# Reading a Nanobody Interface on Shikimate Kinase

The surface covered by this nanobody was built mostly from helices, with loops contributing a glycine-rich stretch and several hydrophobic side chains. It mixed nonpolar patches with acidic and basic groups. It belonged to shikimate kinase from Eubacteriales, an enzyme of aromatic amino acid biosynthesis.

Target sequence: MKNIVLIGFMGTGKTTVGRRLALRLGLEFIDTDAEIERVAGKTIQDIFARHGLIRFRSEEALVIKRLSLQGGRVVATGGGAVLDSKNVDSLKKNGVLVRLTAPPEVIVQRVGKRRNRPLLNHGGALLETVQRLMREREEIYGQAADFTVDTGALSKDETVERIVSFLRKDVD

Starting nanobody (VHH) sequence: QVQLQESGGGLVQPGGSLRLSCAASGAIFFLGFTGWYRQPPGKQREWVATISTFGTAIYADSVKGRFAISRDNAKNTVYLQMNDLKPEDTAVYYCNAFFDYTTSWGQGTQVTVSS

Co-folded model of the target and the binder:
Amino acid sequence: MKNIVLIGFMGTGKTTVGRRLALRLGLEFIDTDAEIERVAGKTIQDIFARHGLIRFRSEEALVIKRLSLQGGRVVATGGGAVLDSKNVDSLKKNGVLVRLTAPPEVIVQRVGKRRNRPLLNHGGALLETVQRLMREREEIYGQAADFTVDTGALSKDETVERIVSFLRKDVD
Amino acid sequence: QVQLQESGGGLVQPGGSLRLSCAASGAIFFLGFTGWYRQPPGKQREWVATISTFGTAIYADSVKGRFAISRDNAKNTVYLQMNDLKPEDTAVYYCNAFFDYTTSWGQGTQVTVSS
Repeated sequence: MKNIVLIGFMGTGKTTVGRRLALRLGLEFIDTDAEIERVAGKTIQDIFARHGLIRFRSEEALVIKRLSLQGGRVVATGGGAVLDSKNVDSLKKNGVLVRLTAPPEVIVQRVGKRRNRPLLNHGGALLETVQRLMREREEIYGQAADFTVDTGALSKDETVERIVSFLRKDVD
Repeated sequence: QVQLQESGGGLVQPGGSLRLSCAASGAIFFLGFTGWYRQPPGKQREWVATISTFGTAIYADSVKGRFAISRDNAKNTVYLQMNDLKPEDTAVYYCNAFFDYTTSWGQGTQVTVSS
């Protein structure tokens, strides 16, 4: 049984959808960012602050390699995991990659809610920044994914059932 | 690419204060961590302070209690308030923004603590 790996930009709902999907399928849920923190014994913020990006990428790659030795889990990845093609290769060996996406406006709204702050003076500038980052990532996410779901118009349960339907069409 | 511009460096006496500013060309401080680093003369660049997307600040032991990092999202600016400055705080101070798992650096501002 392969892993079900959720990829995509920040604010697309990977963790929330991943937990629901895992419950729906009776599978364990793993968040790679949480696993990196558990293994390192420190937060991602601390890893970046003290050791930098290259060290974080090394820790991320190690966690991904270990998770890919086993199947049968739902795995949510950090938004940058697929920037390294070796991570994509590892994940695909024992996993099906499902991309979650959302309209940039939805992502901006979700990012703002996490901070409990209105985006009054920066809504347009933040939207432009998110749009640019998403365009920069489009090819990488598209090439990595086996299936893509736009979560902007779907409930979390509708998103989960769309993923389940995709996974089941491999019956024949 | 996001551009970062540091300002507020200068010459100050021991025990004095300075406030550094880091302004960004885009609204990136909502998206990740922003930090201050410094490179003392003849030494490697070292971490000073970081502020998260939620406003949680962490500090290197050498500056804890003397330095404060803060963020003004309306002005798209991160600050480093440096109090009780010591000669060992002399360095080029760099702003770094980490967002979407990539990084950007400013060009640095000189802080010199001397009598």

Every structure and every effect on binding came from computation, not experiment. Each variant was made from the best design so far, the incumbent, and compared with it. Numbering ran sequentially along each chain, not by an antibody scheme. Residues belonged to the binder unless marked as the target's.

## 1. Ala27→Trp and Thr103→Tyr

Grafting Ala27→Trp in CDR1 and Thr103→Tyr in CDR3 onto the starting design greatly loosened its predicted grip. Ala27 had rested against target Leu126, while Thr103 had only grazed target Leu53. The variant could not be placed reliably, so its contacts were unknown. Either large ring might have crowded the interface. The starting design remained the incumbent.

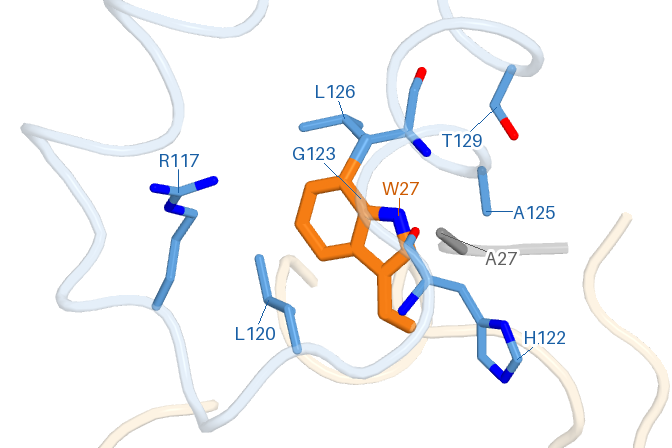
Ala27→Trp near target His122, Leu126 and Thr129, with the old side chain in gray, the new one in orange and target residues in blue. These views use one predicted model apiece and draw its polar contacts as dashes; the discussion ignores those that don't recur across predictions.

## 2. Phe30→Leu

With Phe30→Leu in CDR1, the direction of predicted binding was upward. Phe30 had lain against target Leu119, His122 and Leu126. Leu30 kept the last of these contacts and made a backbone hydrogen bond with target Arg115, while Phe33 lost contact with target Phe48. The smaller hydrophobic side chain may have let the loop settle more comfortably, despite touching less of the target. This variant became the incumbent.

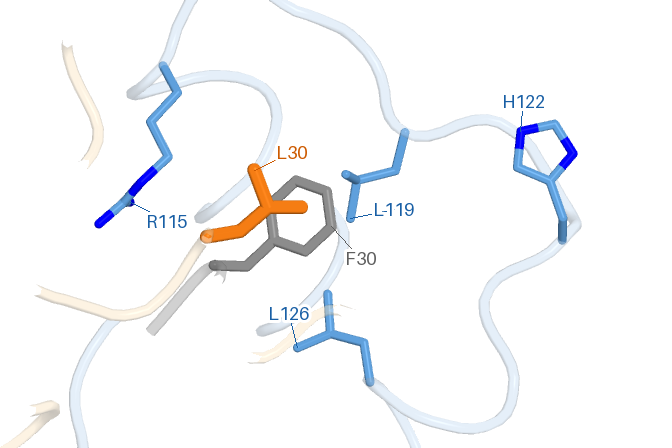
Phe30→Leu beside target Arg115, Leu119, His122 and Leu126.

## 3. Ile51→Pro and Ile58→Ser

Following Ile51→Pro and Ile58→Ser in CDR2, predicted affinity fell far below the incumbent's. Ile51 had merely brushed target Gln45, whereas Ile58 had packed against target Gln45 and Asp46. No dependable model of the new complex emerged. Proline, which lacks a backbone NH, could have disturbed the strand, and serine could have given up useful packing. Neither was kept.

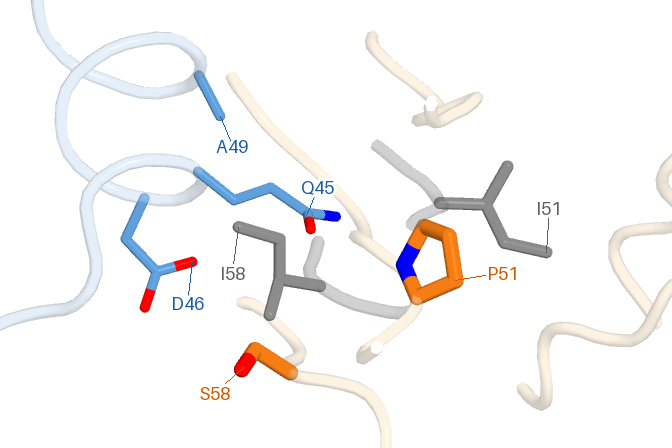
Ile51→Pro and Ile58→Ser with target Gln45, Asp46 and Ala49.

## 4. Asp100→Glu and Tyr101→Arg

Next to the incumbent, the CDR3 variant with Asp100→Glu and Tyr101→Arg was predicted to bind better. Glu100 preserved the salt bridge from Asp100 to target Arg137. Longer by one methylene, it also reached target Phe9 and Gly79 and hydrogen-bonded to the backbone of target Met10.

Tyr101 had hydrogen-bonded to target Asp33. Arg101 instead formed salt bridges with target Asp33 and Glu60, while still lying against target Phe56, Gly78 and Gly80. Elsewhere, Leu31 gained contact with target Val111 and Val130. Both reach and charge pairing could have helped, but their shares could not be separated. The pair was carried forward.

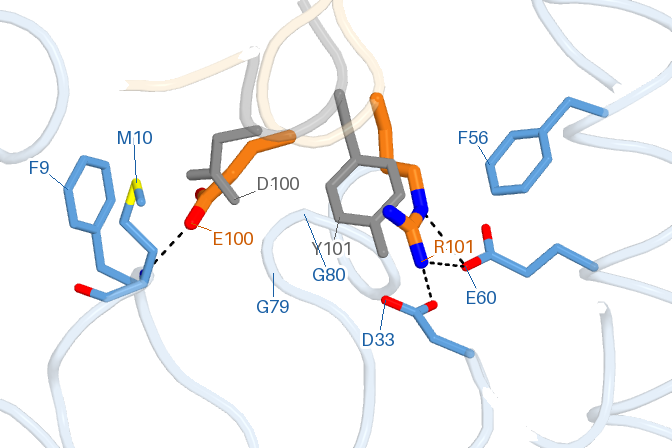
Asp100→Glu and Tyr101→Arg among target Phe9, Met10, Asp33, Phe56 and Glu60.

## 5. Leu30→Tyr and Thr56→Tyr

Carrying Leu30→Tyr in CDR1 and Thr56→Tyr in CDR2, the binder was severely impaired in predicted binding relative to the incumbent. Leu30 had touched target His122 and Leu126, and Thr56 had made a backbone hydrogen bond with target Gln45. The variant's placement was uncertain. A preference for leucine over a ring at position 30 would agree with variant 2, but Tyr56 could equally have been responsible. Both were dropped.

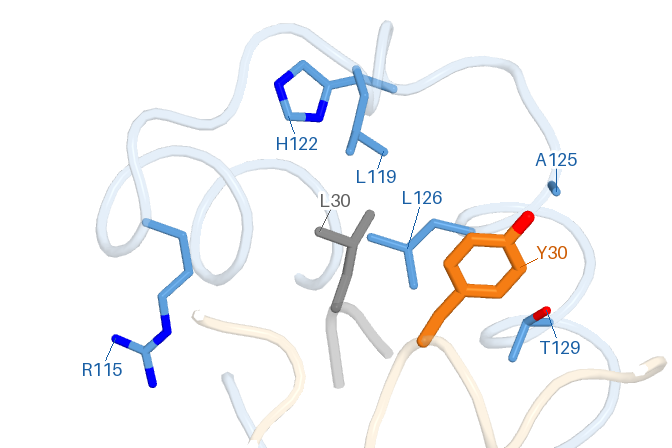
Leu30→Tyr near target Arg115, Leu119, His122 and Leu126.

## 6. Thr50→Phe and Ile58→Gln

Introducing Thr50→Phe and Ile58→Gln into the incumbent's CDR2 sharply weakened its modelled hold. Phe50 kept the threonine's contact with target Gln45 and added target Ala49. Gln58 scarcely reached target Asp46, where isoleucine had covered both that residue and target Gln45.

The backbone hydrogen bond from Thr56 to target Gln45 also disappeared, as did the contacts of Phe33 with target Ile44 and of Leu31 with target Val111. These scattered losses suggested that the binder had shifted on the surface. The incumbent stayed.

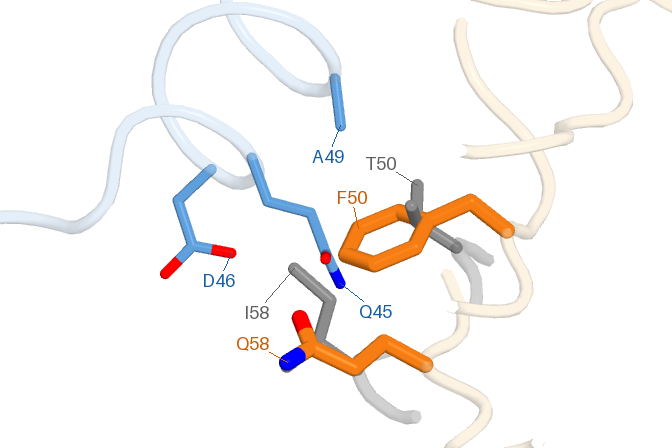
Thr50→Phe and Ile58→Gln beside target Gln45, Asp46 and Ala49.

## 7. Phe99→Leu

For Phe99→Leu in CDR3, computed binding showed no clear movement either way. Leu99 retained the ring's contacts with target Met10 and Leu133, but not with target Phe9. Glu100 gained a hydrogen bond to the backbone of target Gly80, while Ala27 lost its backbone hydrogen bond with target Thr129 and Leu31 left target Val111. An aliphatic side chain apparently served about as well as an aromatic one here. The incumbent kept Phe99.

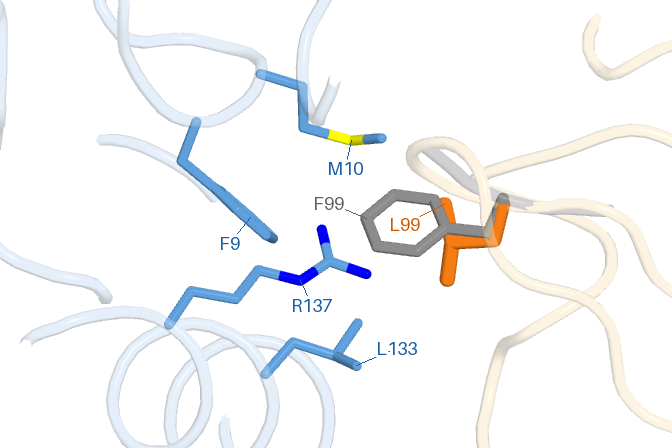
Phe99→Leu with target Phe9, Met10, Leu133 and Arg137.

## 8. Arg101→Asp

After Arg101→Asp in CDR3, expected affinity decreased relative to the incumbent. Arginine's salt bridges to target Asp33 and Glu60 vanished, along with its other contacts, and Asp101 touched only target Leu83. Neighbouring Glu100 exchanged its contacts with target Phe9 and Met10 for ones with target Arg57 and Gly80. Shortening the side chain and reversing its charge near target acids seemed to have rearranged the loop in this background. The variant was set aside.

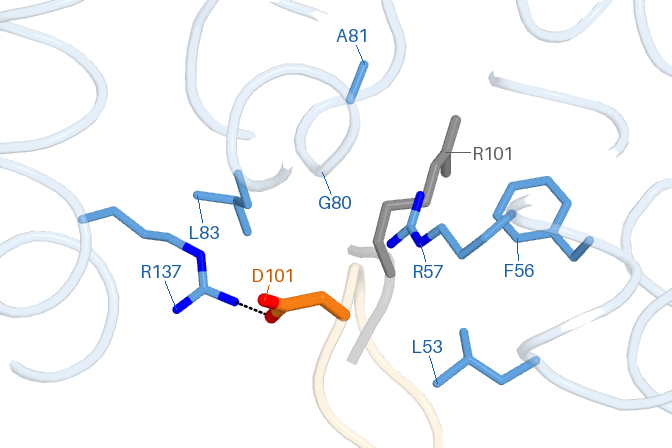
Arg101→Asp near target Phe56, Arg57, Gly80 and Leu83.

## 9. Ala27→Pro and Phe33→Trp

Compared with the incumbent, the CDR1 variant with Ala27→Pro and Phe33→Trp was predicted to bind far worse. Ala27 had touched target Leu126 and made a backbone hydrogen bond with target Thr129, while Phe33 had sat against target Ile44 and Gln45. No trustworthy arrangement was found for the variant. Proline's rigid backbone and tryptophan's bulk were both possible causes, and neither substitution was retained.

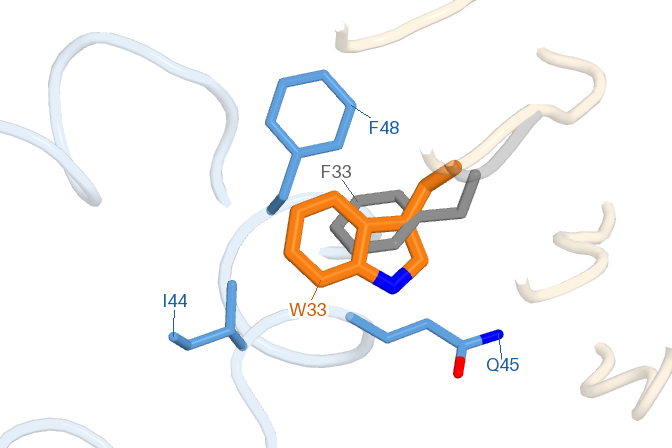
Phe33→Trp, overlaid on the earlier design's pose, with target Ile44, Gln45 and Phe48.

## 10. Leu30→Phe and Leu31→Gly

Bearing Leu30→Phe and Leu31→Gly in CDR1, the binder was much poorer in modelled binding than the incumbent. Leu30 had contacted target Arg115, His122 and Leu126, and Leu31 had nestled among target Met10, Val111, Leu126 and Val130. The new contacts could not be established. Phe30 undid the substitution favored in variant 2, while glycine removed a hydrophobic side chain and probably loosened the loop, so both may have contributed. The two leucines stayed.

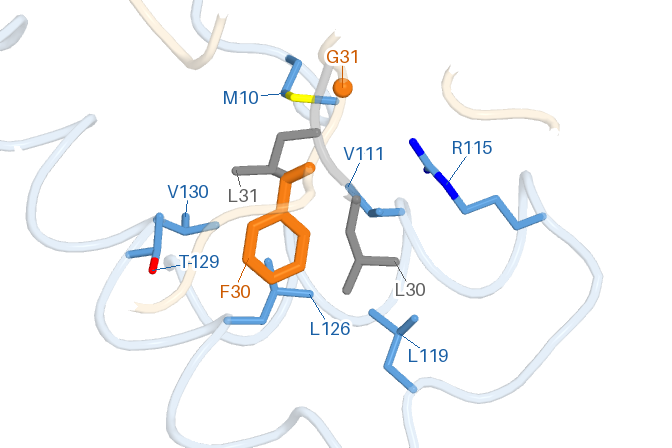
Leu30→Phe and Leu31→Gly, overlaid on the earlier design's pose, with target Met10, Val111, Leu126 and Val130.

## 11. Ala27→Arg

Placing Ala27→Arg in the incumbent's CDR1 greatly loosened its predicted grip. Alanine had sat against target Leu126, close enough for a backbone hydrogen bond with target Thr129. With arginine, no binding mode could be assigned with confidence. This single substitution suggested that the site poorly accommodated a long, charged side chain. Ala27 was retained.

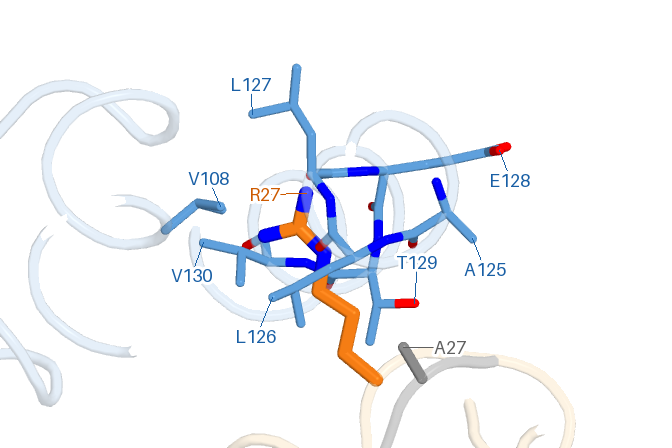
Ala27→Arg, overlaid on the earlier design's pose, with target Ala125, Leu126 and Thr129.

## 12. Arg101→Asp and Thr103→Gln

With Arg101→Asp and Thr103→Gln together in CDR3, predicted binding moved upward. Asp101 gave up arginine's salt bridges and lay near the like charge of target Glu60, but kept the backbone hydrogen bond with target Arg57 and the contact with target Gly80. Gln103 lay against target Phe48 and Leu53, as threonine had. Glu100 gained packing and a backbone hydrogen bond with target Arg137 but left target Phe9. Thr102 lost a hydrogen bond to target Arg137, and Leu31 parted from target Val111.

Variant 8 had tested Asp101 alone on the same incumbent, so Gln103 made the difference between the two variants, although the contacts did not clearly explain why. Gln103 was never tested alongside Arg101. The double substitution became the incumbent.

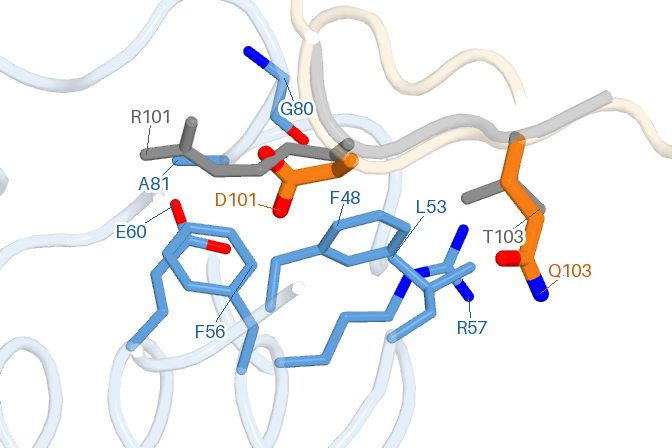
Arg101→Asp and Thr103→Gln among target Phe48, Leu53, Arg57, Glu60 and Gly80.

## 13. Ala27→Ser and Phe98→Gln

Following Ala27→Ser in CDR1 and Phe98→Gln in CDR3, computed affinity dropped steeply from the incumbent's. Ala27 had contacted target Leu126 and Thr129, and Phe98 had joined a hydrophobic cluster of target Phe48, Leu53 and Phe56. The new complex was too uncertain to interpret. A polar amide would probably have suited that cluster poorly, though an effect of Ser27 could not be excluded. Neither was adopted.

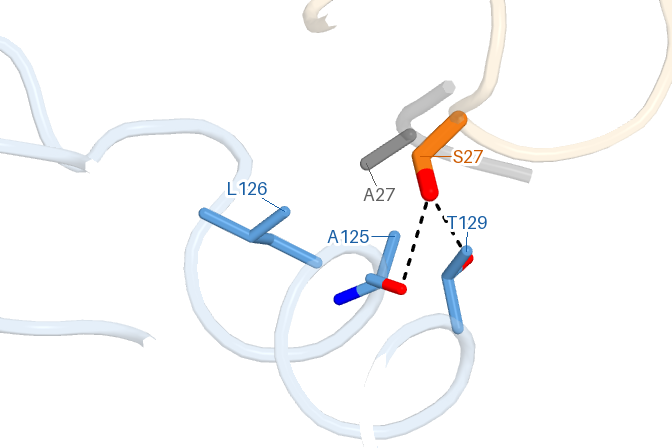
Ala27→Ser beside target Ala125, Leu126 and Thr129.

## 14. Phe99→Trp and Glu100→Asp

Beside the incumbent, the CDR3 variant with Phe99→Trp and Glu100→Asp was expected to bind far worse. Phe99 had touched target Phe9, Met10, Leu133 and Arg137, whereas Trp99 reached only target Leu133. Asp100 kept the salt bridge to target Arg137 and hydrogen-bonded to the backbones of target Met10 and Gly79, and Asp101 gained a salt bridge to target Arg57. The added polar contacts may have failed to offset the lost packing, but neither substitution was isolated. The incumbent stood.

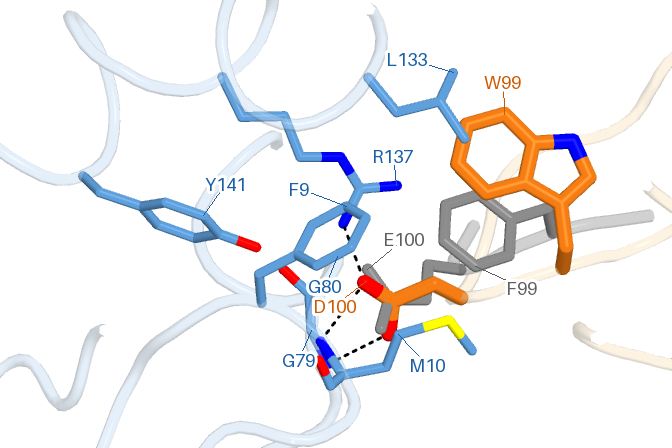
Phe99→Trp and Glu100→Asp with target Phe9, Met10, Gly79, Leu133 and Arg137.

## 15. Phe98→Met and Asp101→Gly

Carrying Phe98→Met and Asp101→Gly in CDR3, the binder was greatly impaired in predicted binding against the incumbent. Met98 still touched target Phe48 but no longer target Leu53 or Phe56. Gly101 preserved the backbone hydrogen bond with target Arg57 and lost contact with target Gly80. Poorer coverage of the hydrophobic cluster, a more flexible loop, or both could have explained the loss. The pair was discarded.

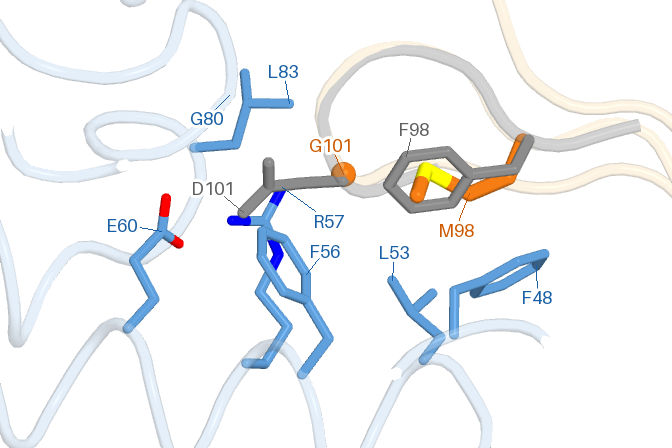
Phe98→Met and Asp101→Gly near target Phe48, Leu53, Phe56, Arg57 and Gly80.

## 16. Leu31→Ile and Asp101→Glu

Grafting Leu31→Ile in CDR1 and Asp101→Glu in CDR3 onto the incumbent loosened its modelled grip. Ile31 touched target Met10 and Leu126, as leucine had. Glu101 added a salt bridge to target Arg57 and hydrogen bonds to the backbones of target Gly80 and Ala81, but its charge now approached target Asp33 as well as Glu60. Ala27 lost its bond with target Thr129, Leu30 left target Leu126, and Phe99 left target Phe9. Repulsion or a shift in CDR1 might have outweighed the gains. Neither substitution was kept.

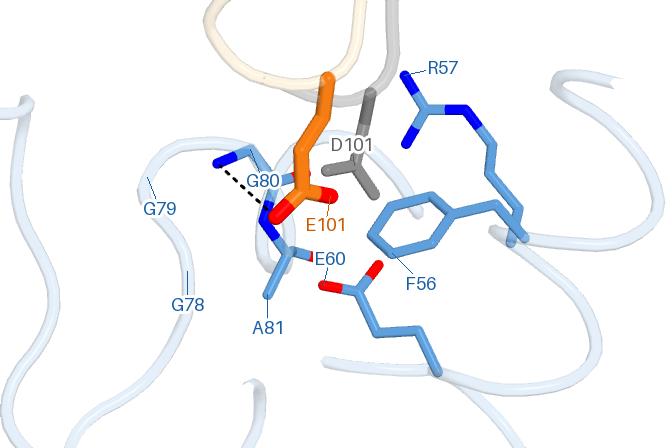
Asp101→Glu among target Phe56, Arg57, Glu60, Gly80 and Ala81.

## The overall best design and the target's preferences

Variant 12 was the best design, with far better predicted binding than the start. It differed from the start by Phe30→Leu, Asp100→Glu, Tyr101→Asp and Thr103→Gln.

Final sequence: QVQLQESGGGLVQPGGSLRLSCAASGAIFLLGFTGWYRQPPGKQREWVATISTFGTAIYADSVKGRFAISRDNAKNTVYLQMNDLKPEDTAVYYCNAFFEDTQSWGQGTQVTVSS

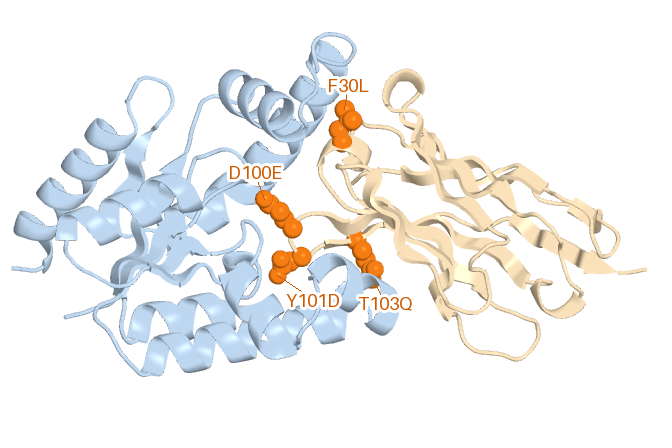
The whole final complex, with the target in pale blue, the binder in pale orange and the side chains that differ from the start as orange spheres.

In CDR1, the predictions favored compact nonpolar side chains around target Leu126: alanine at 27 and leucine at 30 and 31. Phe33, Thr50, Thr56 and Ile58 met target Gln45, while framework Tyr37 and Trp47, which were never varied, met target Ala49.

In CDR3, they favored phenylalanine at 98 against target Phe48, Leu53 and Phe56, and phenylalanine or leucine at 99 against target Met10 and Leu133. Glutamate at 100 linked target Arg137 to the backbone of target Met10. Position 101 depended on context: arginine outranked aspartate alongside Thr103, yet aspartate with Gln103 ranked highest.

The predictions argued directly against arginine at 27 and phenylalanine at 30. On the weaker evidence of paired substitutions, they also discouraged introducing larger aromatic rings, putting proline or glycine into the binding loops, and replacing the hydrophobic side chains at 58 and 98 with polar ones.